The target was tubulin-specific chaperone A from Oryza meyeriana var. granulata.

Target sequence: MVGTIRVDELQKEVEDLQAAKSKVEKEFKALKSFVKEKAILSSSQTLAVMKSLCPQVEIQAVDEGFAETCSEEQALALMDEAQGAATALVDNLEV

Starting minibinder sequence: SETEELLEFFDYLIELLEEAIKEAEKEPDDPIAKQLIEFLEVLIKITEFFKEMIKKRPPSPEQIKLLREWAENVEEIAEFLANN

Here is the predicted structure of the unmutated complex.
Amino acid sequence: MVGTIRVDELQKEVEDLQAAKSKVEKEFKALKSFVKEKAILSSSQTLAVMKSLCPQVEIQAVDEGFAETCSEEQALALMDEAQGAATALVDNLEV
Amino acid sequence: SETEELLEFFDYLIELLEEAIKEAEKEPDDPIAKQLIEFLEVLIKITEFFKEMIKKRPPSPEQIKLLREWAENVEEIAEFLANN
Repeated sequence: MVGTIRVDELQKEVEDLQAAKSKVEKEFKALKSFVKEKAILSSSQTLAVMKSLCPQVEIQAVDEGFAETCSEEQALALMDEAQGAATALVDNLEV
Repeated sequence: SETEELLEFFDYLIELLEEAIKEAEKEPDDPIAKQLIEFLEVLIKITEFFKEMIKKRPPSPEQIKLLREWAENVEEIAEFLANN
């Protein structure tokens, strides 16, 4: 009878661990979804703000003779950095 | 003024982003944490850039709305990461 009692205790421990694992997996999936969604939104909002603040900034090129400041070159560099960092983060979260 | 309030919000945002970076630095060998730190550092650079732009030229009401929406999204990211 002792072996039967021990098996019941182990079965409950397995069930408790499986429930804990399922809860952690659900929480991690929610975390990943939140970060992906907010990183994507951050990149698109950054672009919208940059275009509004620097109306001559183009994603592809800034080839006209501007340059009261170097801010437009800095804006393009920051947008490229933001898109790259957000993309890398999203890609890592999916793995 | 609205511009001054936005500048103060940006200063708060930078502090919050730095706190999120410190939290991520607790796991320095985690590749996800490394990517997250890089992302948060870029957000700090962008926040500083926006501060300089609106100091040089006060933003229009439409620009204030865009900046506020951007900042609120960044605040959500930073608060989530600093608390989780």

All structures were computer models, and the effects on binding were predicted from them rather than measured.

Round 1 tried W70→Y in the binder's third helix, and the prediction was probably no real difference in affinity. The tryptophan had rested against target Q45 and T46 and hydrogen-bonded to T46. Tyrosine kept only the Q45 contact, but new packing appeared elsewhere, including binder F50 against target T46, which may have offset the loss. The starting design remained the incumbent, the best so far and the basis for the next mutation.

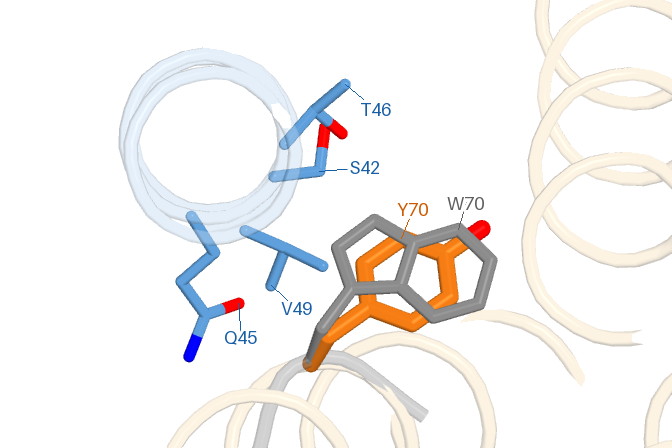
W70→Y is shown near target S42, Q45, T46 and V49, with the old side chain gray, the new one orange and target residues blue. These views use one predicted model apiece and draw its polar contacts as dashes; the text follows the consensus of the predictions, so the two can differ.

Given I46→W in the second helix, the round 2 variant was expected to fall short of the incumbent in binding. The isoleucine had sat against target T46 and L78, whereas the tryptophan variant could not be placed reliably. A large double ring probably needed more room than this site offered.

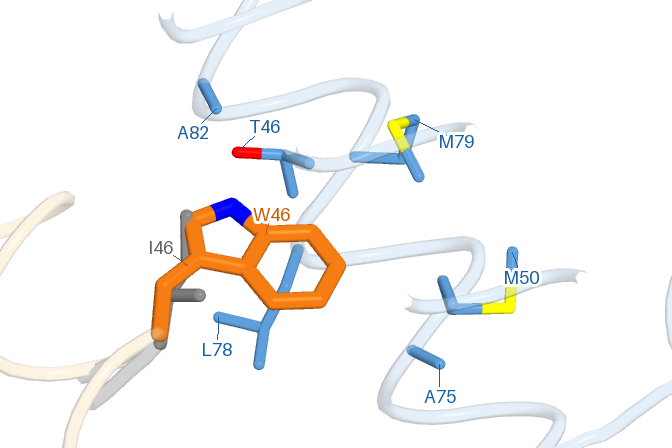
I46→W is shown among target T46, M50, A75, L78, M79 and A82.

Round 3 introduced E69→M in the third helix, and the computed verdict for binding was no change. Glutamate had only grazed target Q45, and methionine did the same. A hydrophobic side chain generally helps when it can be buried, and this one apparently found little to cover. It was not kept.

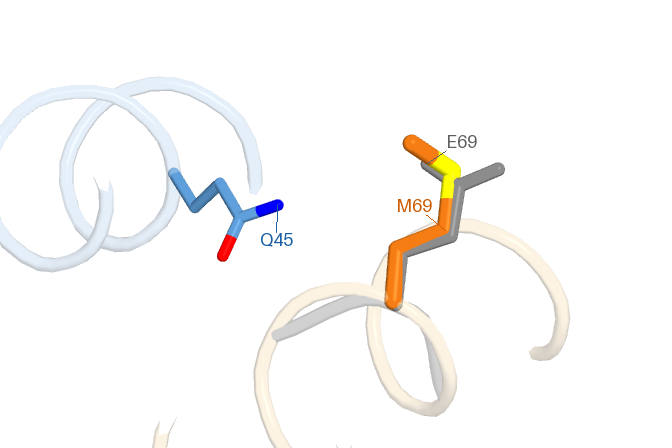
E69→M is shown beside target Q45.

With N73→W applied to the third helix in round 4, modelled binding was reduced. Asparagine had hydrogen-bonded to the backbone of target K38 and touched L41. The variant gave no dependable arrangement, suggesting that a bulky ring was a poor substitute for a small amide so near the target's main chain.

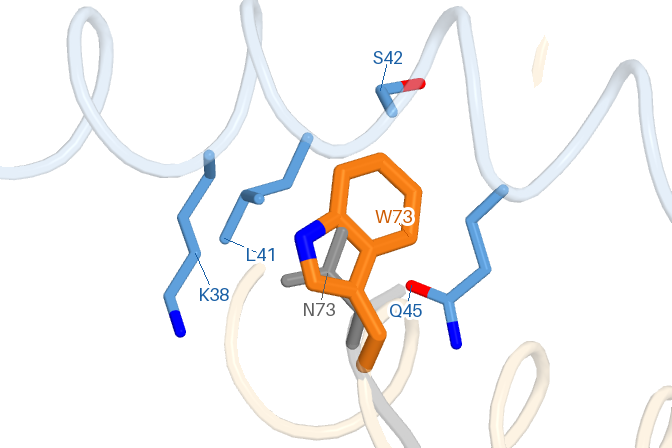
N73→W is shown with target K38, L41, S42 and Q45.

Round 5 combined A24→L + E69→D, which probably made no real difference to predicted affinity. Binder position 24, in the first helix, had no lasting contact with the target as either residue. D69 formed a hydrogen bond through its backbone to target Q45, and binder M53 reached target C54. New contacts alone did not guarantee a gain, and the incumbent stayed.

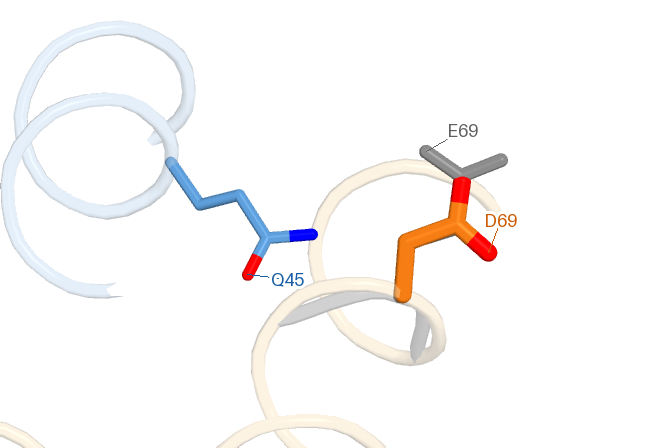
E69→D is shown next to target Q45.

Given N73→H, the round 6 variant was expected to bind less well than the incumbent. Like tryptophan before it, histidine left the complex without a trustworthy model. Histidine is smaller and can form hydrogen bonds, so the two results together suggested that asparagine's particular shape and reach suited the backbone of target K38 better than a ring did.

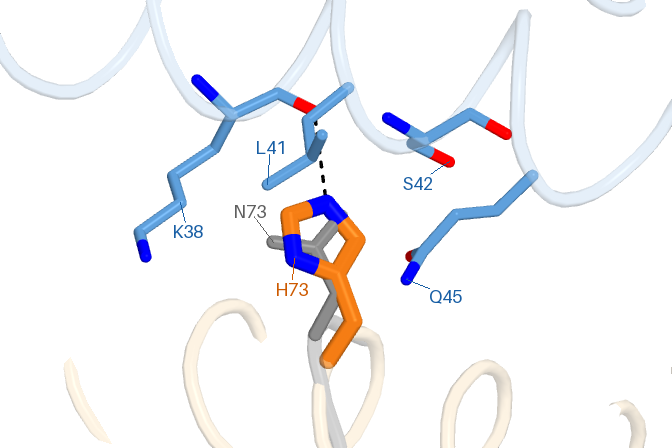
N73→H is shown with target K38, L41, S42 and Q45.

When round 7 introduced L67→I in the third helix, the predicted verdict for binding was improvement. Leucine had leaned on target V49, and isoleucine kept that contact while also reaching L53. The two side chains have the same size but branch at different carbons, so the gain plausibly came from a closer fit to this hydrophobic patch. The variant became the incumbent.

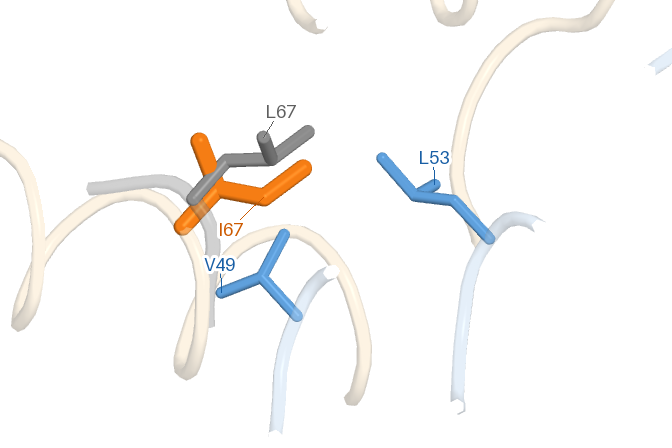
L67→I is shown against target V49 and L53.

With Q63→V + E76→Y applied in round 8, predicted binding was sharply reduced. Both positions lay in the third helix, where Q63 had hydrogen-bonded to the side chain and backbone of target S52, and E76 had formed a salt bridge with target K38. Valine has no polar group and tyrosine no negative charge, so neither could reproduce the original chemistry. No reliable pose emerged, and the blame could not be divided between the mutations.

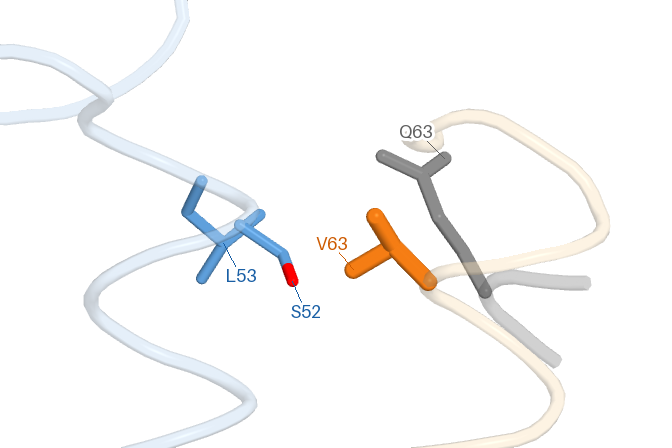
Q63→V is shown near target S52 and L53.

For F80→E in round 9, the model's reading was probably no real difference in affinity. Near the end of the third helix, phenylalanine had lain against target L31 and F34. Glutamate touched the same residues, presumably with the carbon stretch of its side chain, while binder I46 regained a contact with target L78. The aromatic ring seemed dispensable, but the incumbent was unchanged.

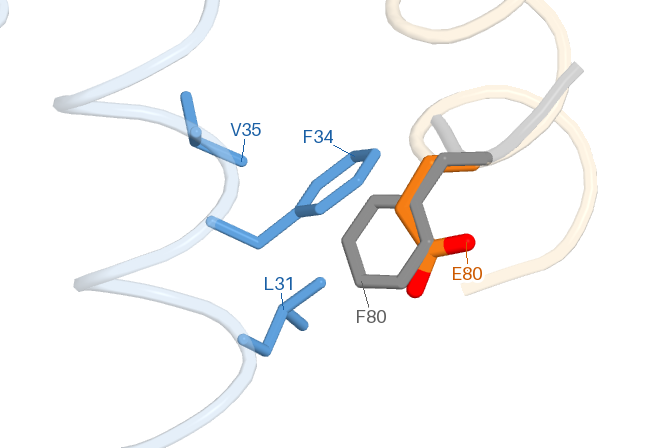
F80→E is shown beside target L31, F34 and V35.

Given K22→E + I64→L, the round 10 variant was expected to equal the incumbent in binding. Position 22 in the first helix and position 64 in the third made no persistent contact with the target before or after. That likely explained why even a charge reversal passed unnoticed, and neither mutation was retained.

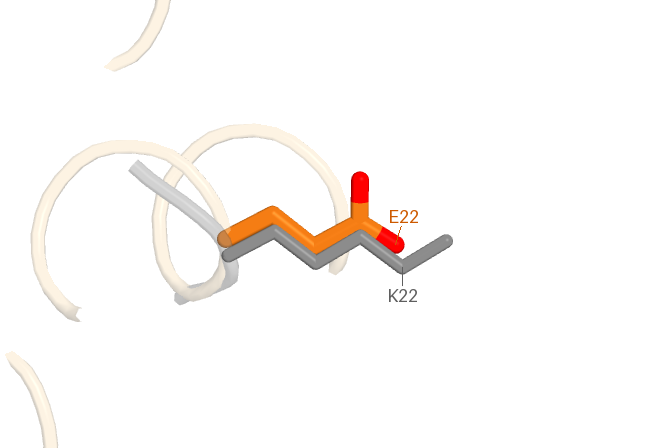
K22→E is shown with no target residue close enough to draw.

Round 11 introduced L66→A in the third helix, and the computed verdict for binding was impairment. In the incumbent, L66 had touched target V49, as had its neighbor I67. The alanine variant could not be positioned with confidence. Trimming leucine to a methyl group probably removed useful hydrophobic cover from that patch.

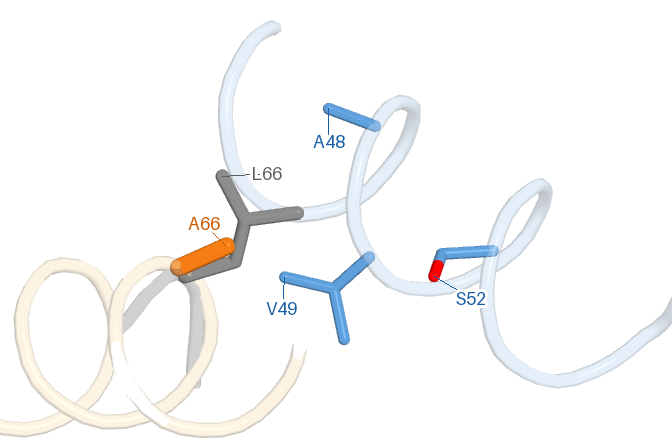
L66→A is shown near target A48, V49 and S52.

With E69→D applied alone in round 12, binding was predicted to be maintained. The incumbent's E69 by then made a backbone hydrogen bond to target Q45, and aspartate preserved it. A main-chain bond need not depend on side-chain length, which fitted this position's tolerance in earlier rounds. E69 stayed.

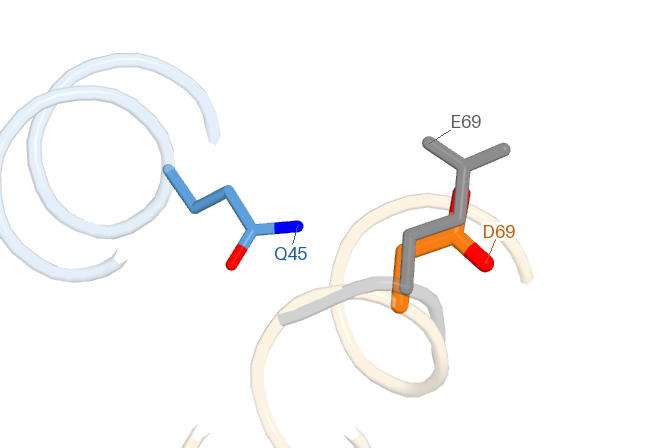
E69→D is shown alongside target Q45.

Round 13 paired K45→R + I46→V in the second helix, and the prediction was a probable gain in affinity. Arginine kept lysine's salt bridge to target E81 but gave up its packing against L78. Valine touched target T46 and L78, where the incumbent's isoleucine had touched only T46, and binder F50 also gained contact with T46.

Alongside the setback with tryptophan, this was consistent with a preference for a compact side chain at binder position 46, although neither mutation had been tested alone. Both passed into the new incumbent.

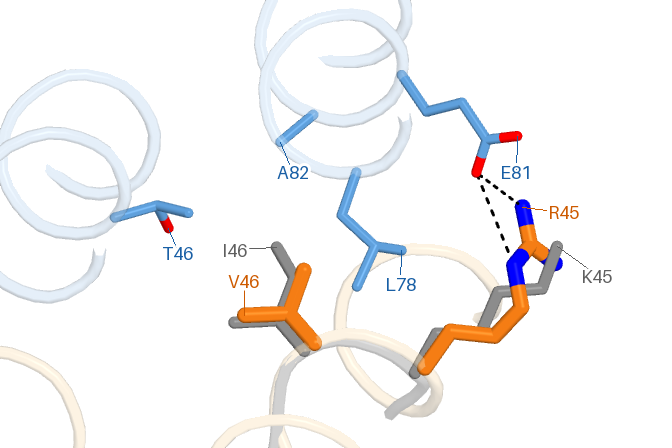
K45→R + I46→V is shown with target T46, L78, E81 and A82.

Given F39→V in the second helix, the round 14 variant was expected to fall far short of the incumbent in binding. The phenylalanine had spread across target A39, A85, A86 and L89, and with valine no credible pose was found. Clustered alanines can leave a hydrophobic hollow for a large side chain to fill, and valine was probably too short for the task.

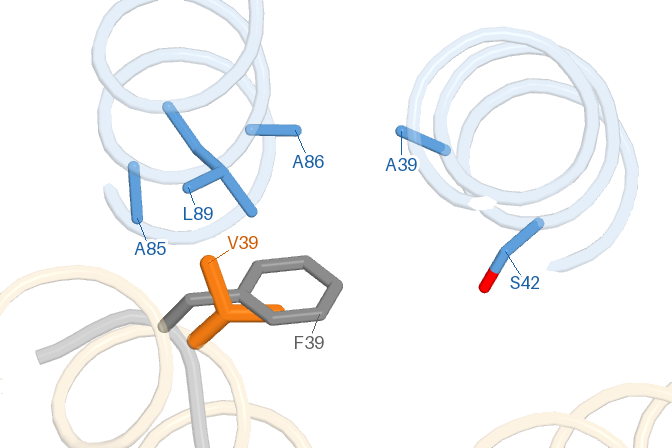
F39→V is shown among target A39, S42, A85, A86 and L89.

When round 15 introduced I77→L in the third helix, the modelled verdict for binding was improvement. Isoleucine had contacted target K38, and leucine extended to V35 as well. Nearby, binder E76 settled against target K38 and binder N73 gained hydrogen bonds to K38 and S42, while binder E69 and N73 lost theirs to Q45.

This swap was the reverse of the one in round 7, suggesting that local shape decided which branching fitted better. L77 was carried forward.

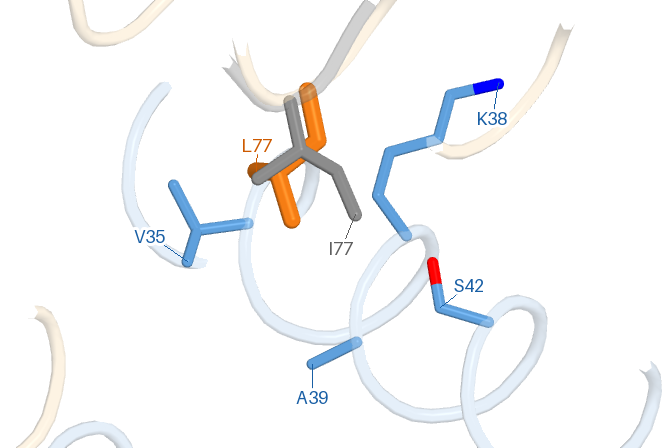
I77→L is shown near target V35, K38, A39 and S42.

With W70→R applied in round 16, computed binding was greatly reduced. The incumbent's tryptophan had covered target Q45, T46 and V49 and hydrogen-bonded to T46, while the arginine variant had no convincing placement. Since tyrosine had been tolerated without that hydrogen bond, the important feature was probably a broad aromatic face, which a flexible, charged chain could not supply.

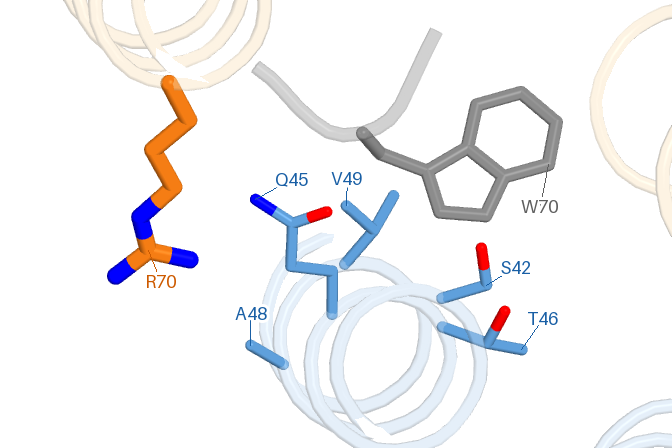
W70→R is shown laid onto the earlier design's pose, near target S42, Q45, T46, A48 and V49.

The model's reading of Q35→A + F80→E in round 17 was probably a gain in affinity. In the second helix, glutamine had touched target A88 and L89, whereas alanine touched L89 and N92, and binder I32 also reached N92. E80 held on to target L31 and F34 but lost phenylalanine's contact with V35, and binder N73 traded a hydrogen bond to target S42 for one to Q45.

F80→E had been neutral on an earlier incumbent, hinting that the small, helix-friendly alanine helped, but Q35→A was never isolated. The pair was adopted together.

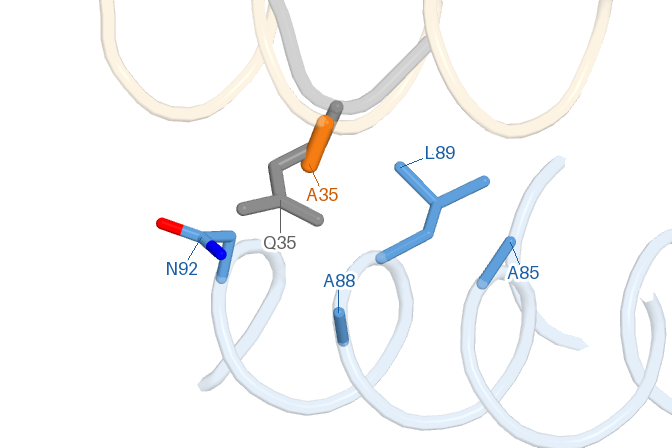
Q35→A is shown beside target A85, A88, L89 and N92.

Given F50→R in the second helix, the round 18 variant was expected to bind far more weakly than the incumbent. Phenylalanine had nestled among target T46, V49, M50 and L53. Arginine hydrogen-bonded to the backbone of T46 but packed only against V49. Binder W70 gained contact with target S42, while binder M53 lost target C54 and binder N73 lost its bond to the K38 backbone. The new hydrogen bond probably could not repay the lost packing and the cost of placing a charge in a greasy site.

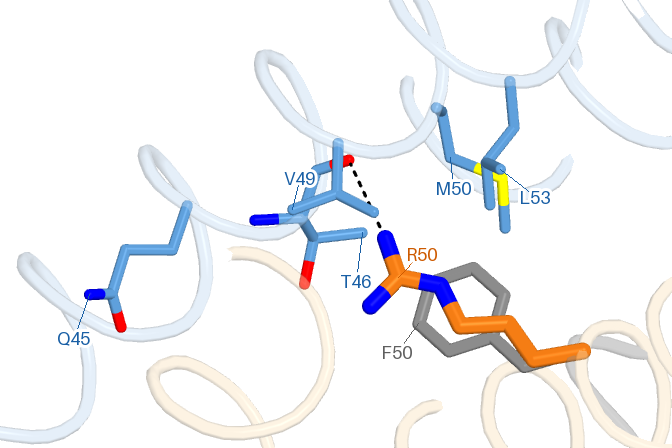
F50→R is shown among target Q45, T46, V49, M50 and L53.

Round 19 introduced M53→V + E80→F, and the predicted verdict for binding was no change. Late in the second helix, valine touched target L53 where methionine had touched C54, and the restored F80 added target V35 to L31 and F34. Binder F50 lost target T46, and binder N73 switched a hydrogen bond from Q45 back to S42. These exchanges may have cancelled or simply mattered little, and the incumbent stood.

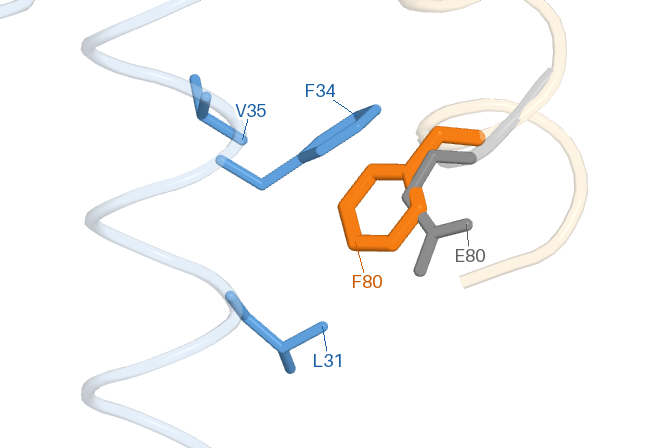
E80→F is shown next to target L31, F34 and V35.

The best design overall was the round 17 variant, carrying Q35→A + K45→R + I46→V + L67→I + I77→L + F80→E. Its interface was modelled with confidence, and it was predicted to bind far better than the starting design.

Final sequence: SETEELLEFFDYLIELLEEAIKEAEKEPDDPIAKALIEFLEVLIRVTEFFKEMIKKRPPSPEQIKLIREWAENVEELAEELANN

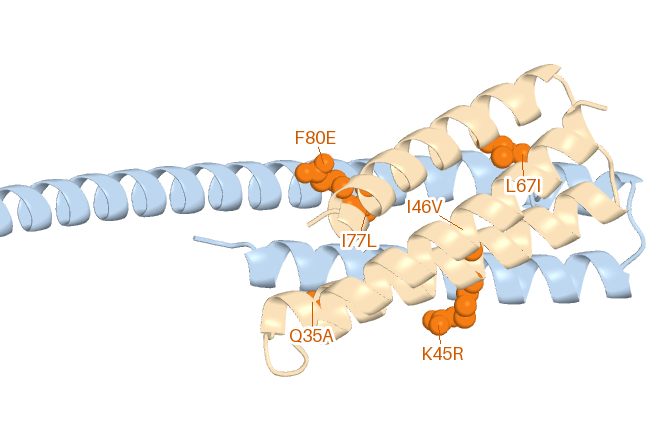
The whole final complex is shown with the target pale blue, the binder pale orange and the side chains that differ from the start as orange spheres.

Against this target, the predictions favored a hydrophobic face built from the binder's second and third helices. It relied on aromatic rings: F39 over target A39, A85, A86 and L89, F50 among target V49, M50 and L53, and tryptophan or tyrosine at binder position 70 beside target Q45. Binder F49 also packed broadly but was never varied. Around the rings, the models preferred well-fitted aliphatic side chains, with L66 and I67 at target V49 and L77 at target V35 and K38. The compact V46 and A35 were favored too, though each only as part of a pair of mutations.

The favored polar contacts joined binder Q63 to target S52, binder N73 and E76 to target K38, and a positive residue at binder position 45 to target E81. Binder positions 69 and 80 were permissive, and mutations away from the interface brought no predicted benefit. The predictions argued against shrinking binder F39 or L66, placing arginine at 50 or 70, forcing tryptophan into 46 or a ring into 73, and giving up the polar contacts of Q63 and E76 together.